# Substitutions at a nanobody interface with a fructose phosphotransferase

The target is bacterial protein-N(pi)-phosphohistidine--D-fructose phosphotransferase.

Target sequence: MKIVAVTACPTGIAHTYMAADVLTKTAHQLGIQIQVETQGAMGIENLLTPQDIARADIVLIASDIEVEQRGRFTGSKIHCVTIEEVLINPTAVIQRCQEL

Starting nanobody (VHH) sequence: EVQLVESGGGLVQPGGSLRLSCAASGRTSSIDIMAWYRQAPGKGRELVAGITNLGLTFYADSVKGRFTISRDNAKNTLYLQMNSLRPEDTAVYYCVAEELYYDEDEDSSLYVKEYWGQGTLVTVSS

Predicted complex (target, then binder):
Amino acid sequence: MKIVAVTACPTGIAHTYMAADVLTKTAHQLGIQIQVETQGAMGIENLLTPQDIARADIVLIASDIEVEQRGRFTGSKIHCVTIEEVLINPTAVIQRCQEL
Amino acid sequence: EVQLVESGGGLVQPGGSLRLSCAASGRTSSIDIMAWYRQAPGKGRELVAGITNLGLTFYADSVKGRFTISRDNAKNTLYLQMNSLRPEDTAVYYCVAEELYYDEDEDSSLYVKEYWGQGTLVTVSS
């Protein structure tokens, strides 16, 4: 299974980058391929390409705000969660992606 | 509480290198992310680089490839290795730590508490 994810948050630096870090680590521990784009204090990093999105089984949007360039995901299977949900229980977030 | 003390600032010529240190003490196990900010004379503070407690690093475009952030968990110390320094890197550099915590009772929001050092001056000049 391959997940592509976007993390974004308007407050502080920790929210966006911690969410990306815990998703990456948790997916790897579960044997799931993941790529995480961050839209945080440093702008957009690790931008998901059209090929990345097309090859993914699901798009995980982990954000408290509307993510930039959301039109890229039109037609994809999308799961939306808050940054809080990711930080509290990243395993449940990723397991839910596997069930959808 | 967390206390942060920066060191390693000084005068360096363009093209030179400098290593900043930030010693953290107190309740350091609660820190989720550490970062360096800088403030040039007459300008606002800008984020330079950061590192999460799990090791993810991020950098401002202006310093990518020249600066490296790292953390020594045994010493509770954050480092910034600055190479290929330019006059525009002249600033007071601040160490910052952020702690995330959740308060379900009031507004169900994820709060950020910030701790700041006093800063260390870096001057890049011939």
């Amino acid at each position: 299974m391959k997940i592509v994810a976007v993390t974004a948050c308007p407050t502080g630096i920790a929210h966006t980058y911690m969410a990306a870090d815990v998703l990456t680590k948790t997916a790897h521990q579960l044997g799931i391929q993941i790529q995480v784009e961050t839209q945080g204090a440093m702008g957009i990093e690790n931008l998901l390409t059209p090929q990345d999105i097309a090859r993914a089984d699901i798009v995980l949007i982990a954000s408290d705000i509307e993510v930039e360039q959301r039109g890229r995901f039109t037609g994809s299977k999308i799961h939306c969660v808050t940054i809080e949900e990711v930080l509290i229980n990243p395993t449940a977030v990723i397991q839910r992606c596997q069930e959808l | 509480e967390v206390q942060l003390v920066e060191s390693g600032g000084g005068l360096v010529q363009p093209g030179g290198s400098l290593r900043l240190s930030c010693a953290a003490s107190g309740r350091t196990s609660s820190i989720d992310i550490m970062a360096w900010y800088r403030q040039a004379p007459g300008k606002g503070r800008e984020l330079v680089a950061g590192i999460t407690n799990l090791g993810l690093t991020f950098y401002a475009d202006s310093v990518k490839g020249r600066f490296t952030i790292s953390r020594d968990n045994a010493k509770n110390t954050l480092y910034l290795q600055m190479n290929s320094l330019r006059p525009e890197d002249t600033a007071v550099y601040y160490c910052v730590a952020e702690e995330l915590y959740y308060d379900e009772d009031e507004d169900s929001s994820l709060y950020v508490k910030e701790y700041w050092g006093q800063g260390t001056l870096v001057t890049v000049s011939s």

Nothing here was measured: all structures and effects on binding are computed predictions.

## CDR2 and the target's helical face

Round 1 changes binder leucine 56 to tryptophan (numbering is sequential along each chain). The leucine lies against target Tyr17 and Asp21. Once this substitution is introduced, the predicted interaction strengthens, and the variant becomes the current lead. Trp56 keeps these contacts and adds target Ala20, probably because its broad ring covers more of the helix surface.

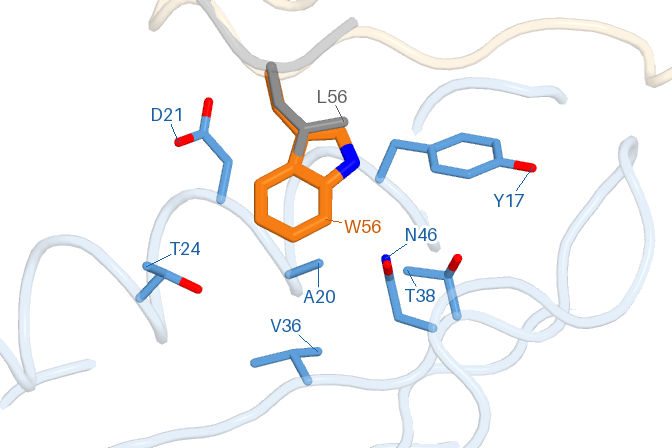
Leucine 56 to tryptophan near target Tyr17, Ala20 and Asp21, with the old side chain gray, the new one orange and target residues blue. The close-ups each come from a single predicted structure, whose polar contacts are dashed; the description keeps to bonds found in a majority of the models.

Round 2 changes binder tyrosine 59 to valine, at a position that only grazes target Met42 and Glu45. For this variant, predicted affinity stays about level with the current lead, which is retained. Valine is equally peripheral, suggesting that the ring contributes little. Elsewhere, binder Leu100 loses contact with target His15.

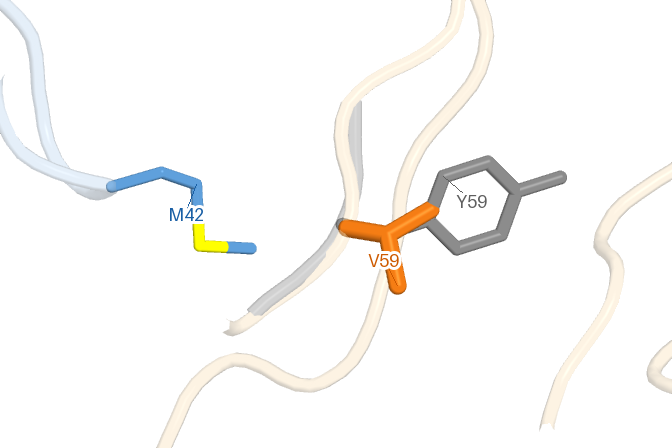
Tyrosine 59 to valine, beside target Met42.

Round 3 changes the same lightly engaged residue, binder tyrosine 59, to lysine. Incorporating lysine is not expected to alter affinity appreciably, and the current lead stands. Lys59 still only brushes target Met42 and Glu45, forming no salt bridge, while a few contacts elsewhere come and go. The position seems too marginal for its chemistry to matter much.

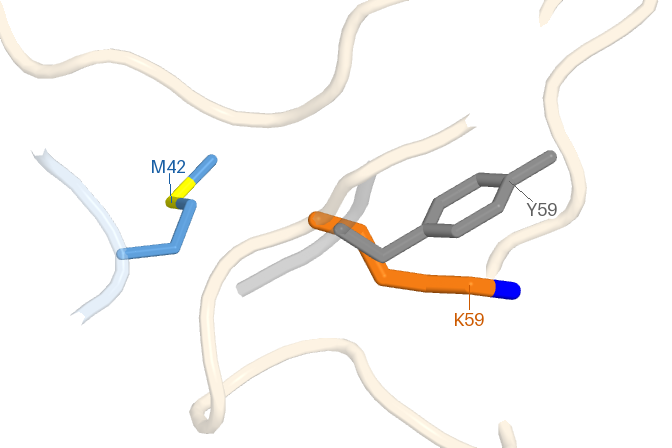
Tyrosine 59 to lysine, beside target Met42.

Round 4 changes binder tryptophan 56 to isoleucine, replacing the ring that covers target Tyr17, Ala20 and Asp21. The predicted consequence is greatly weakened binding, so Trp56 stays. The variant cannot be placed reliably on the target, leaving its contacts unknown. A short, branched side chain plausibly cannot span the surface that the indole covers.

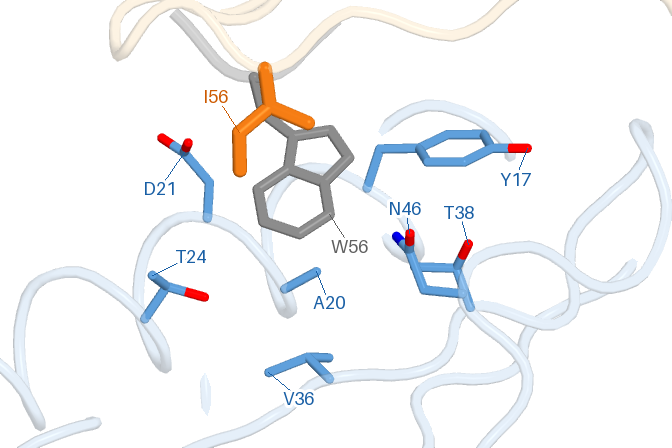
Tryptophan 56 to isoleucine, with target Tyr17, Ala20 and Asp21.

Round 5 changes binder leucine 54 to asparagine. In the current lead, the leucine rests against target Asp21 and Lys25. Once asparagine is introduced, the modelled interaction strengthens greatly, and the substitution is carried forward. Asn54 stays close to both residues and hydrogen bonds to them, so an amide that can donate and accept probably suits this charged patch better than a hydrocarbon does. Binder Thr52 also settles against target Asp21 and binder Trp56 reaches target Thr38, while binder Tyr37 leaves target Ile13.

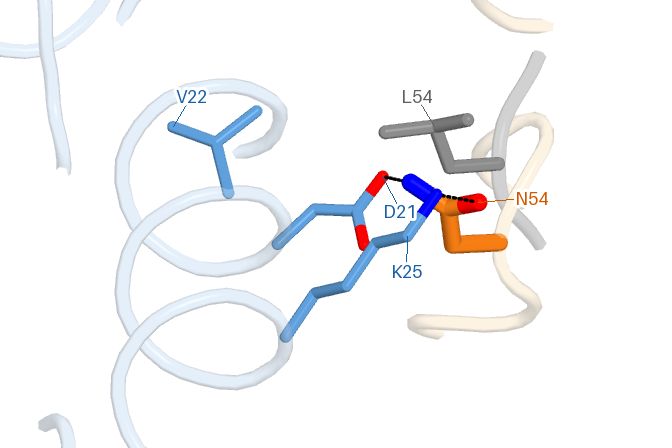
Leucine 54 to asparagine, with target Asp21, Val22 and Lys25.

## The CDR2 turn and the CDR3 flank

Round 6 combines binder asparagine 53 to tyrosine, asparagine 54 to serine and serine 109 to arginine. Asn53 skims target Met18 and Asp21, Asn54 hydrogen bonds to target Asp21 and Lys25, and Ser109 hardly reaches target Glu84. For this variant, predicted affinity falls relative to the current lead, and the set is dropped.

Arg109 forms a salt bridge with target Glu84, but Tyr53 finds no stable partner and Ser54 keeps only a hydrogen bond to target Asp21. Binder Thr52 and Trp56 also lose contact with target Tyr17. The CDR2 losses may outweigh the new charge pair, although no substitution is tested separately.

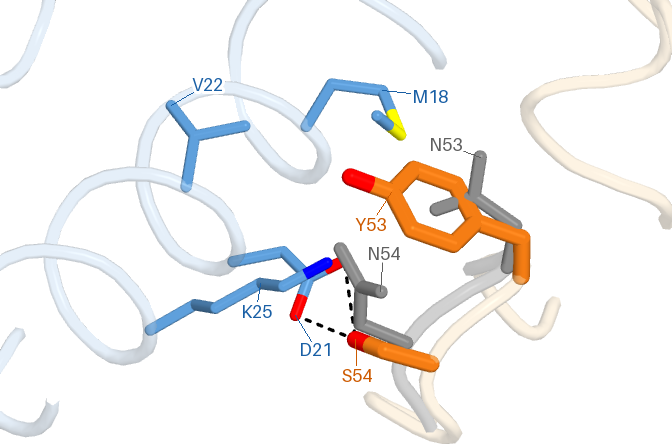
Asparagine 54 to serine and asparagine 53 to tyrosine, with target Met18, Asp21 and Lys25.

Round 7 combines binder asparagine 53 to proline, tyrosine 59 to lysine and tyrosine 111 to aspartate. Asn53 lightly meets target Met18 and Asp21, Tyr59 grazes target Met42 and Glu45, and Tyr111 has no lasting contact. Incorporating the set is predicted to boost affinity, and all three enter the current lead.

Pro53 sits against target Met18, and the backbone of binder Leu110 gains a hydrogen bond to target His15. Lys59 remains marginal and Asp111 unengaged. Proline may stiffen the turn while offering a nonpolar surface to the methionine, or Asp111 may shift the neighbouring backbone, but the credit cannot be divided.

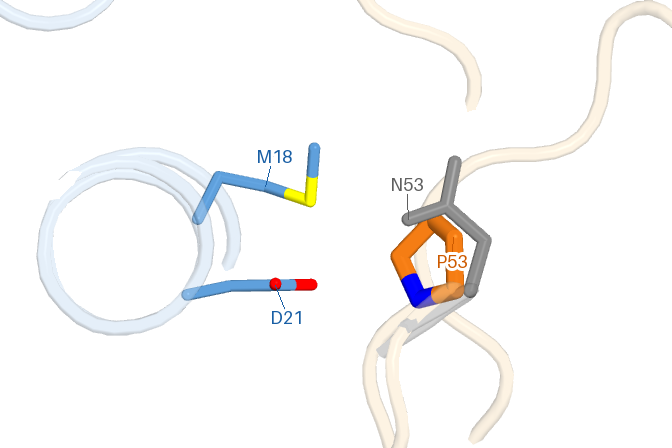
Asparagine 53 to proline, with target Met18 and Asp21.

Round 8 changes binder leucine 110 to threonine. The leucine leans on target Leu87 while its backbone bonds to target His15. The computed consequence is weakened binding, and Leu110 is kept. Thr110 touches target His15 but loses both former interactions. The salt bridge from binder Lys64 to target Glu45 also disappears, as does the hydrogen bond from binder Glu98 to the backbone of target Ala14. The leucine pairing may help to seat CDR3 and thereby orient the whole binder.

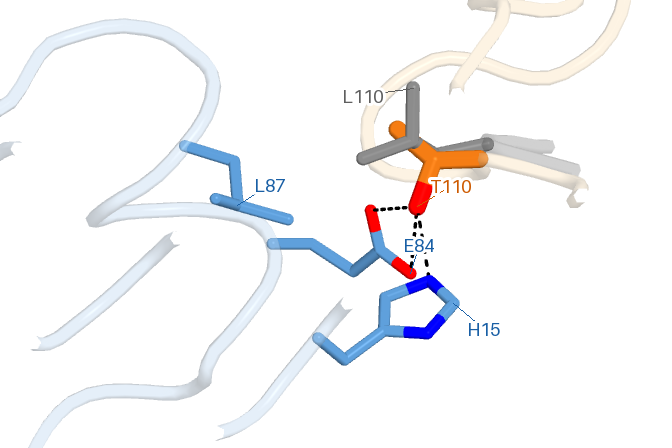
Leucine 110 to threonine, with target His15, Glu84 and Leu87.

## The surface around target Tyr17 and Asp21

Round 9 combines binder threonine 52 to leucine, proline 53 to glutamine and phenylalanine 58 to threonine. Thr52 nestles among target Tyr17, Met18 and Asp21, hydrogen bonding to the last. Pro53 meets target Met18, and Phe58 contacts target Ile13, Tyr17 and Met42. Once these substitutions are introduced, the predicted interaction weakens sharply, and none is adopted. No dependable bound structure emerges. Crowding at position 52 and loss of the ring at 58 are plausible causes, but neither is isolated.

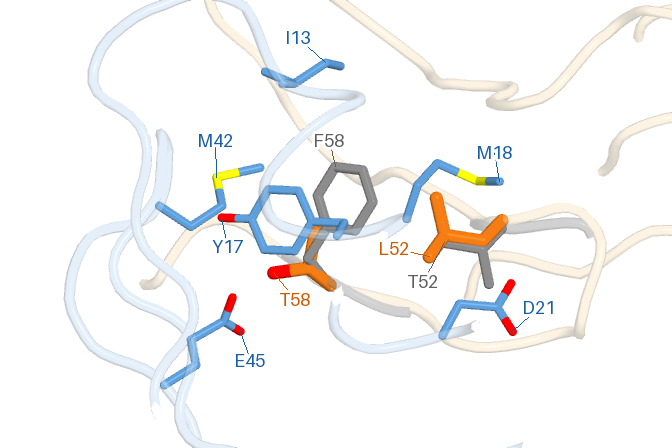
Phenylalanine 58 to threonine and threonine 52 to leucine, laid onto the earlier design's pose near target Ile13, Tyr17, Asp21 and Met42.

Round 10 combines binder isoleucine 33 to leucine, tryptophan 56 to threonine and tyrosine 102 to leucine. Ile33 contacts target Ile13, Ala14 and Met18, Trp56 now spans target Tyr17, Ala20, Asp21, Val36 and Thr38, and Tyr102 has no regular partner. For this variant, predicted affinity falls far below that of the current lead, which stands.

Leu33 preserves the isoleucine's contacts, and Leu102 remains unengaged. Thr56 trades the whole tryptophan footprint for a hydrogen bond to target Asp21, and binder Thr52 loses target Tyr17 and Met18. Despite some new CDR3 contacts, the missing indole is a likely cause, in line with round 4.

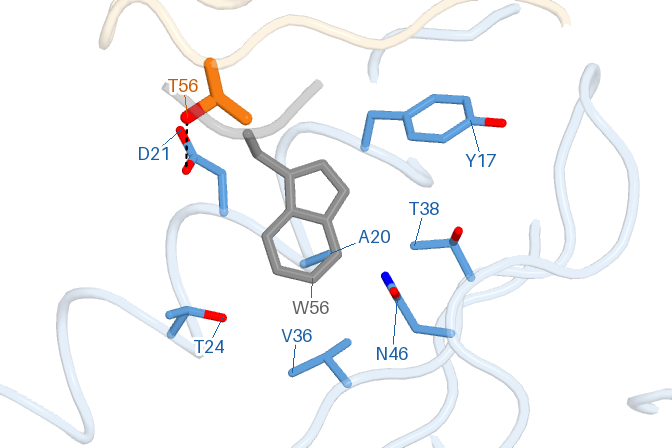
Tryptophan 56 to threonine, with target Tyr17, Ala20, Asp21, Val36 and Thr38.

Round 11 combines binder asparagine 54 to leucine, tryptophan 56 to leucine and tyrosine 102 to aspartate. Asn54 bonds to target Asp21 and touches target Lys25, Trp56 stretches from the target's helix to its strand, and Tyr102 makes no persistent contact. Incorporating the set is expected to reduce affinity greatly, and it is discarded.

Leu54 loses the side-chain hydrogen bond, Leu56 makes only glancing contacts, and Asp102 finds no partner. A new backbone hydrogen bond from binder Ser109 to target Glu84 does not make up the difference. The decline probably reflects reversal of the gains from rounds 1 and 5.

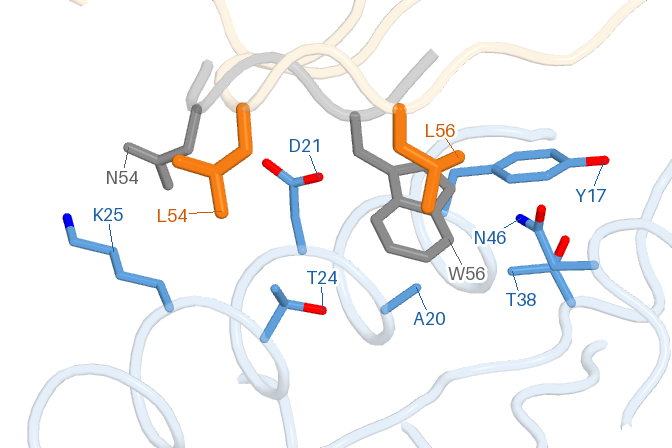
Tryptophan 56 to leucine and asparagine 54 to leucine, with target Tyr17, Ala20, Asp21 and Lys25.

Round 12 changes binder asparagine 54 to leucine alone. The asparagine lies against target Asp21 and Lys25, bonding to the aspartate through both backbone and side chain. The predicted consequence is weakened binding, so Asn54 remains. Leucine retains the packing and the backbone bond, which points to the amide's hydrogen bond as the useful feature. The steeper decline in round 11 suggests that its other substitutions carry an additional cost.

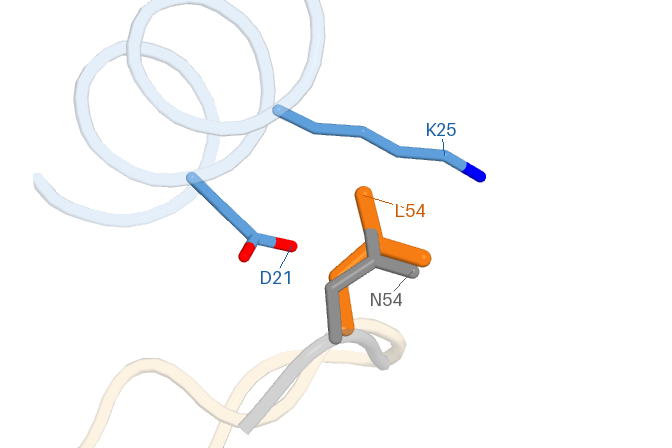
Asparagine 54 to leucine, with target Asp21 and Lys25.

## The surface around target Ile13, Met18 and Met42

Round 13 changes binder phenylalanine 58 to isoleucine. The ring sits among target Ile13, Tyr17 and Met42. Once isoleucine is introduced, the modelled interaction weakens greatly, and Phe58 is retained. Ile58 still meets the two helix residues but no longer reaches the target's loop at Met42. Hydrophobicity alone appears insufficient, and the ring's length and flat shape probably let it bridge helix and loop.

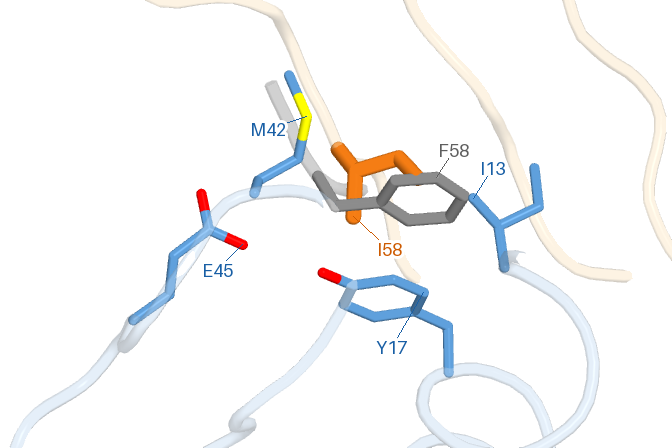
Phenylalanine 58 to isoleucine, with target Ile13, Tyr17 and Met42.

Round 14 changes binder aspartate 32 to leucine, at a CDR1 position resting against target Met18. For this variant, computed affinity falls relative to the current lead, which keeps Asp32. Although leucine might seem the more natural partner for methionine, it makes only faint contact. Binder Leu100 and Leu110 also lose their interactions with target His15, suggesting that the aspartate helps to position the adjacent CDR3.

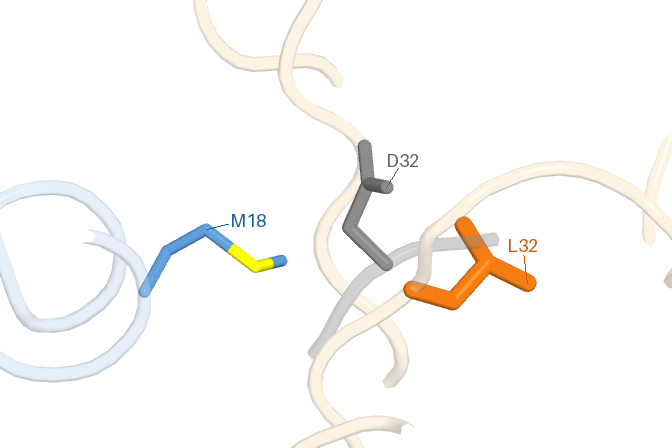
Aspartate 32 to leucine, beside target Met18.

Round 15 combines binder phenylalanine 58 to valine, lysine 59 to methionine and leucine 110 to histidine. Phe58 contacts target Ile13, Tyr17 and Met42, Lys59 brushes target Met42 and Glu45, and Leu110 engages target His15 and Leu87. Incorporating the set is predicted to reduce affinity severely, and the current lead is unchanged. The bound arrangement is too uncertain to show contacts, but the earlier single substitutions make positions 58 and 110 likelier causes than 59.

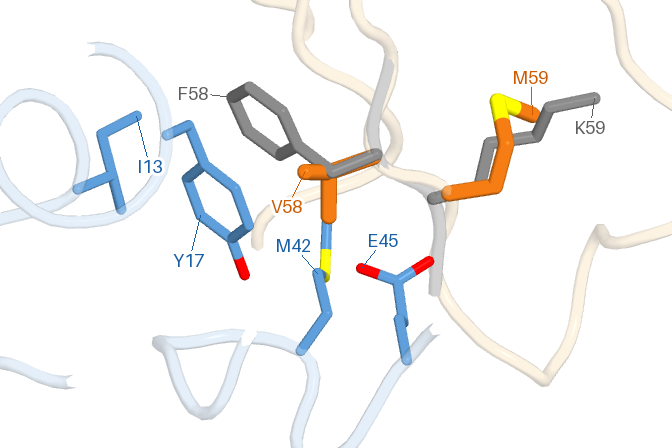
Phenylalanine 58 to valine and lysine 59 to methionine, laid onto the earlier design's pose near target Ile13, Tyr17, Met42 and Glu45.

Round 16 combines binder lysine 59 to tyrosine, leucine 100 to histidine and valine 112 to leucine. Leu100 lies against target Ala14, His15 and Met18, whereas Lys59 only skims target Met42 and Glu45, and Val112 grazes target Ala14 and His15. The predicted consequence is much weaker binding, and the set is rejected.

His100 keeps only target His15, while Tyr59 and Leu112 stay marginal. Binder Trp56 loses target Tyr17 and Thr38, and binder Glu98 loses target Ile13. A polar ring may fit poorly where leucine covered nonpolar surface, though the accompanying substitutions could contribute.

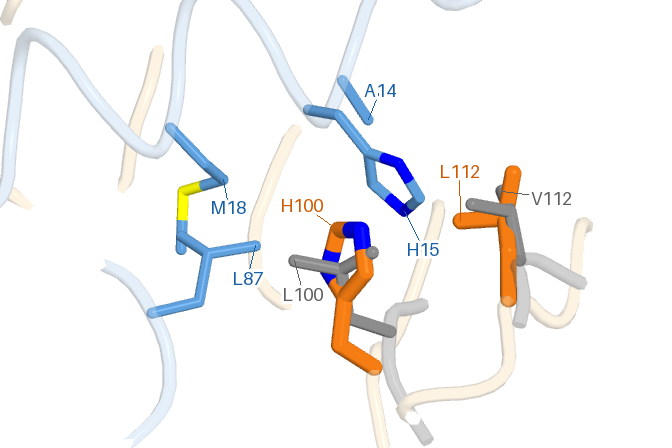
Leucine 100 to histidine and valine 112 to leucine, with target Ala14, His15, Met18 and Leu87.

Round 17 changes binder phenylalanine 58 to lysine, again replacing the ring among target Ile13, Tyr17 and Met42. Once lysine is introduced, the predicted interaction weakens greatly, and Phe58 stays. No trustworthy placement is obtained, but a flexible, charged side chain is presumably ill suited to this largely nonpolar site.

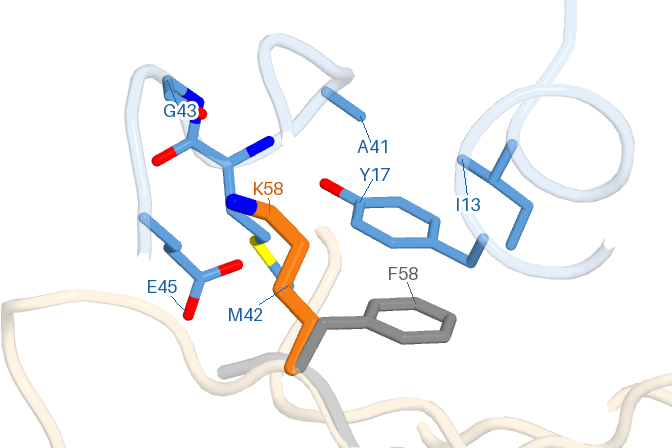
Phenylalanine 58 to lysine, laid onto the earlier design's pose near target Ile13, Tyr17 and Met42.

## The whole interface

The best design overall is the lead from round 7. It carries asparagine 53 to proline, leucine 54 to asparagine, leucine 56 to tryptophan, tyrosine 59 to lysine and tyrosine 111 to aspartate. Its predicted binding is far better than that of the starting nanobody, and its interface is modelled with moderate confidence.

Final sequence: EVQLVESGGGLVQPGGSLRLSCAASGRTSSIDIMAWYRQAPGKGRELVAGITPNGWTFKADSVKGRFTISRDNAKNTLYLQMNSLRPEDTAVYYCVAEELYYDEDEDSSLDVKEYWGQGTLVTVSS

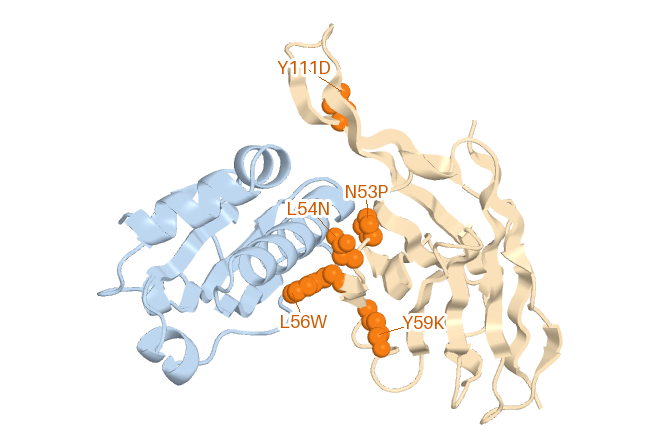
The final complex, with the target pale blue, the binder pale orange and side chains that differ from the start as orange spheres.

The predictions favor a binder anchored by aromatic side chains in CDR2. Tryptophan at 56 covers the target from Tyr17, Ala20 and Asp21 across to Val36 and Thr38, while phenylalanine at 58 bridges target Ile13, Tyr17 and Met42. Beside them, the target's charged Asp21 and Lys25 are better matched by asparagine at 54 than by leucine.

Around this core, the predictions favor keeping binder Asp32 against target Met18 and binder Leu110 against target Leu87. A small hydrogen-bonding threonine at 52, proline at 53 and a nonpolar leucine at 100 also appear suitable, although that evidence comes only from combined substitutions. Position 59 tolerates varied chemistry. The changes to avoid are smaller or charged replacements for the aromatic anchors, leucine at 32 or 54, and new polar contacts that come with a loss of central packing.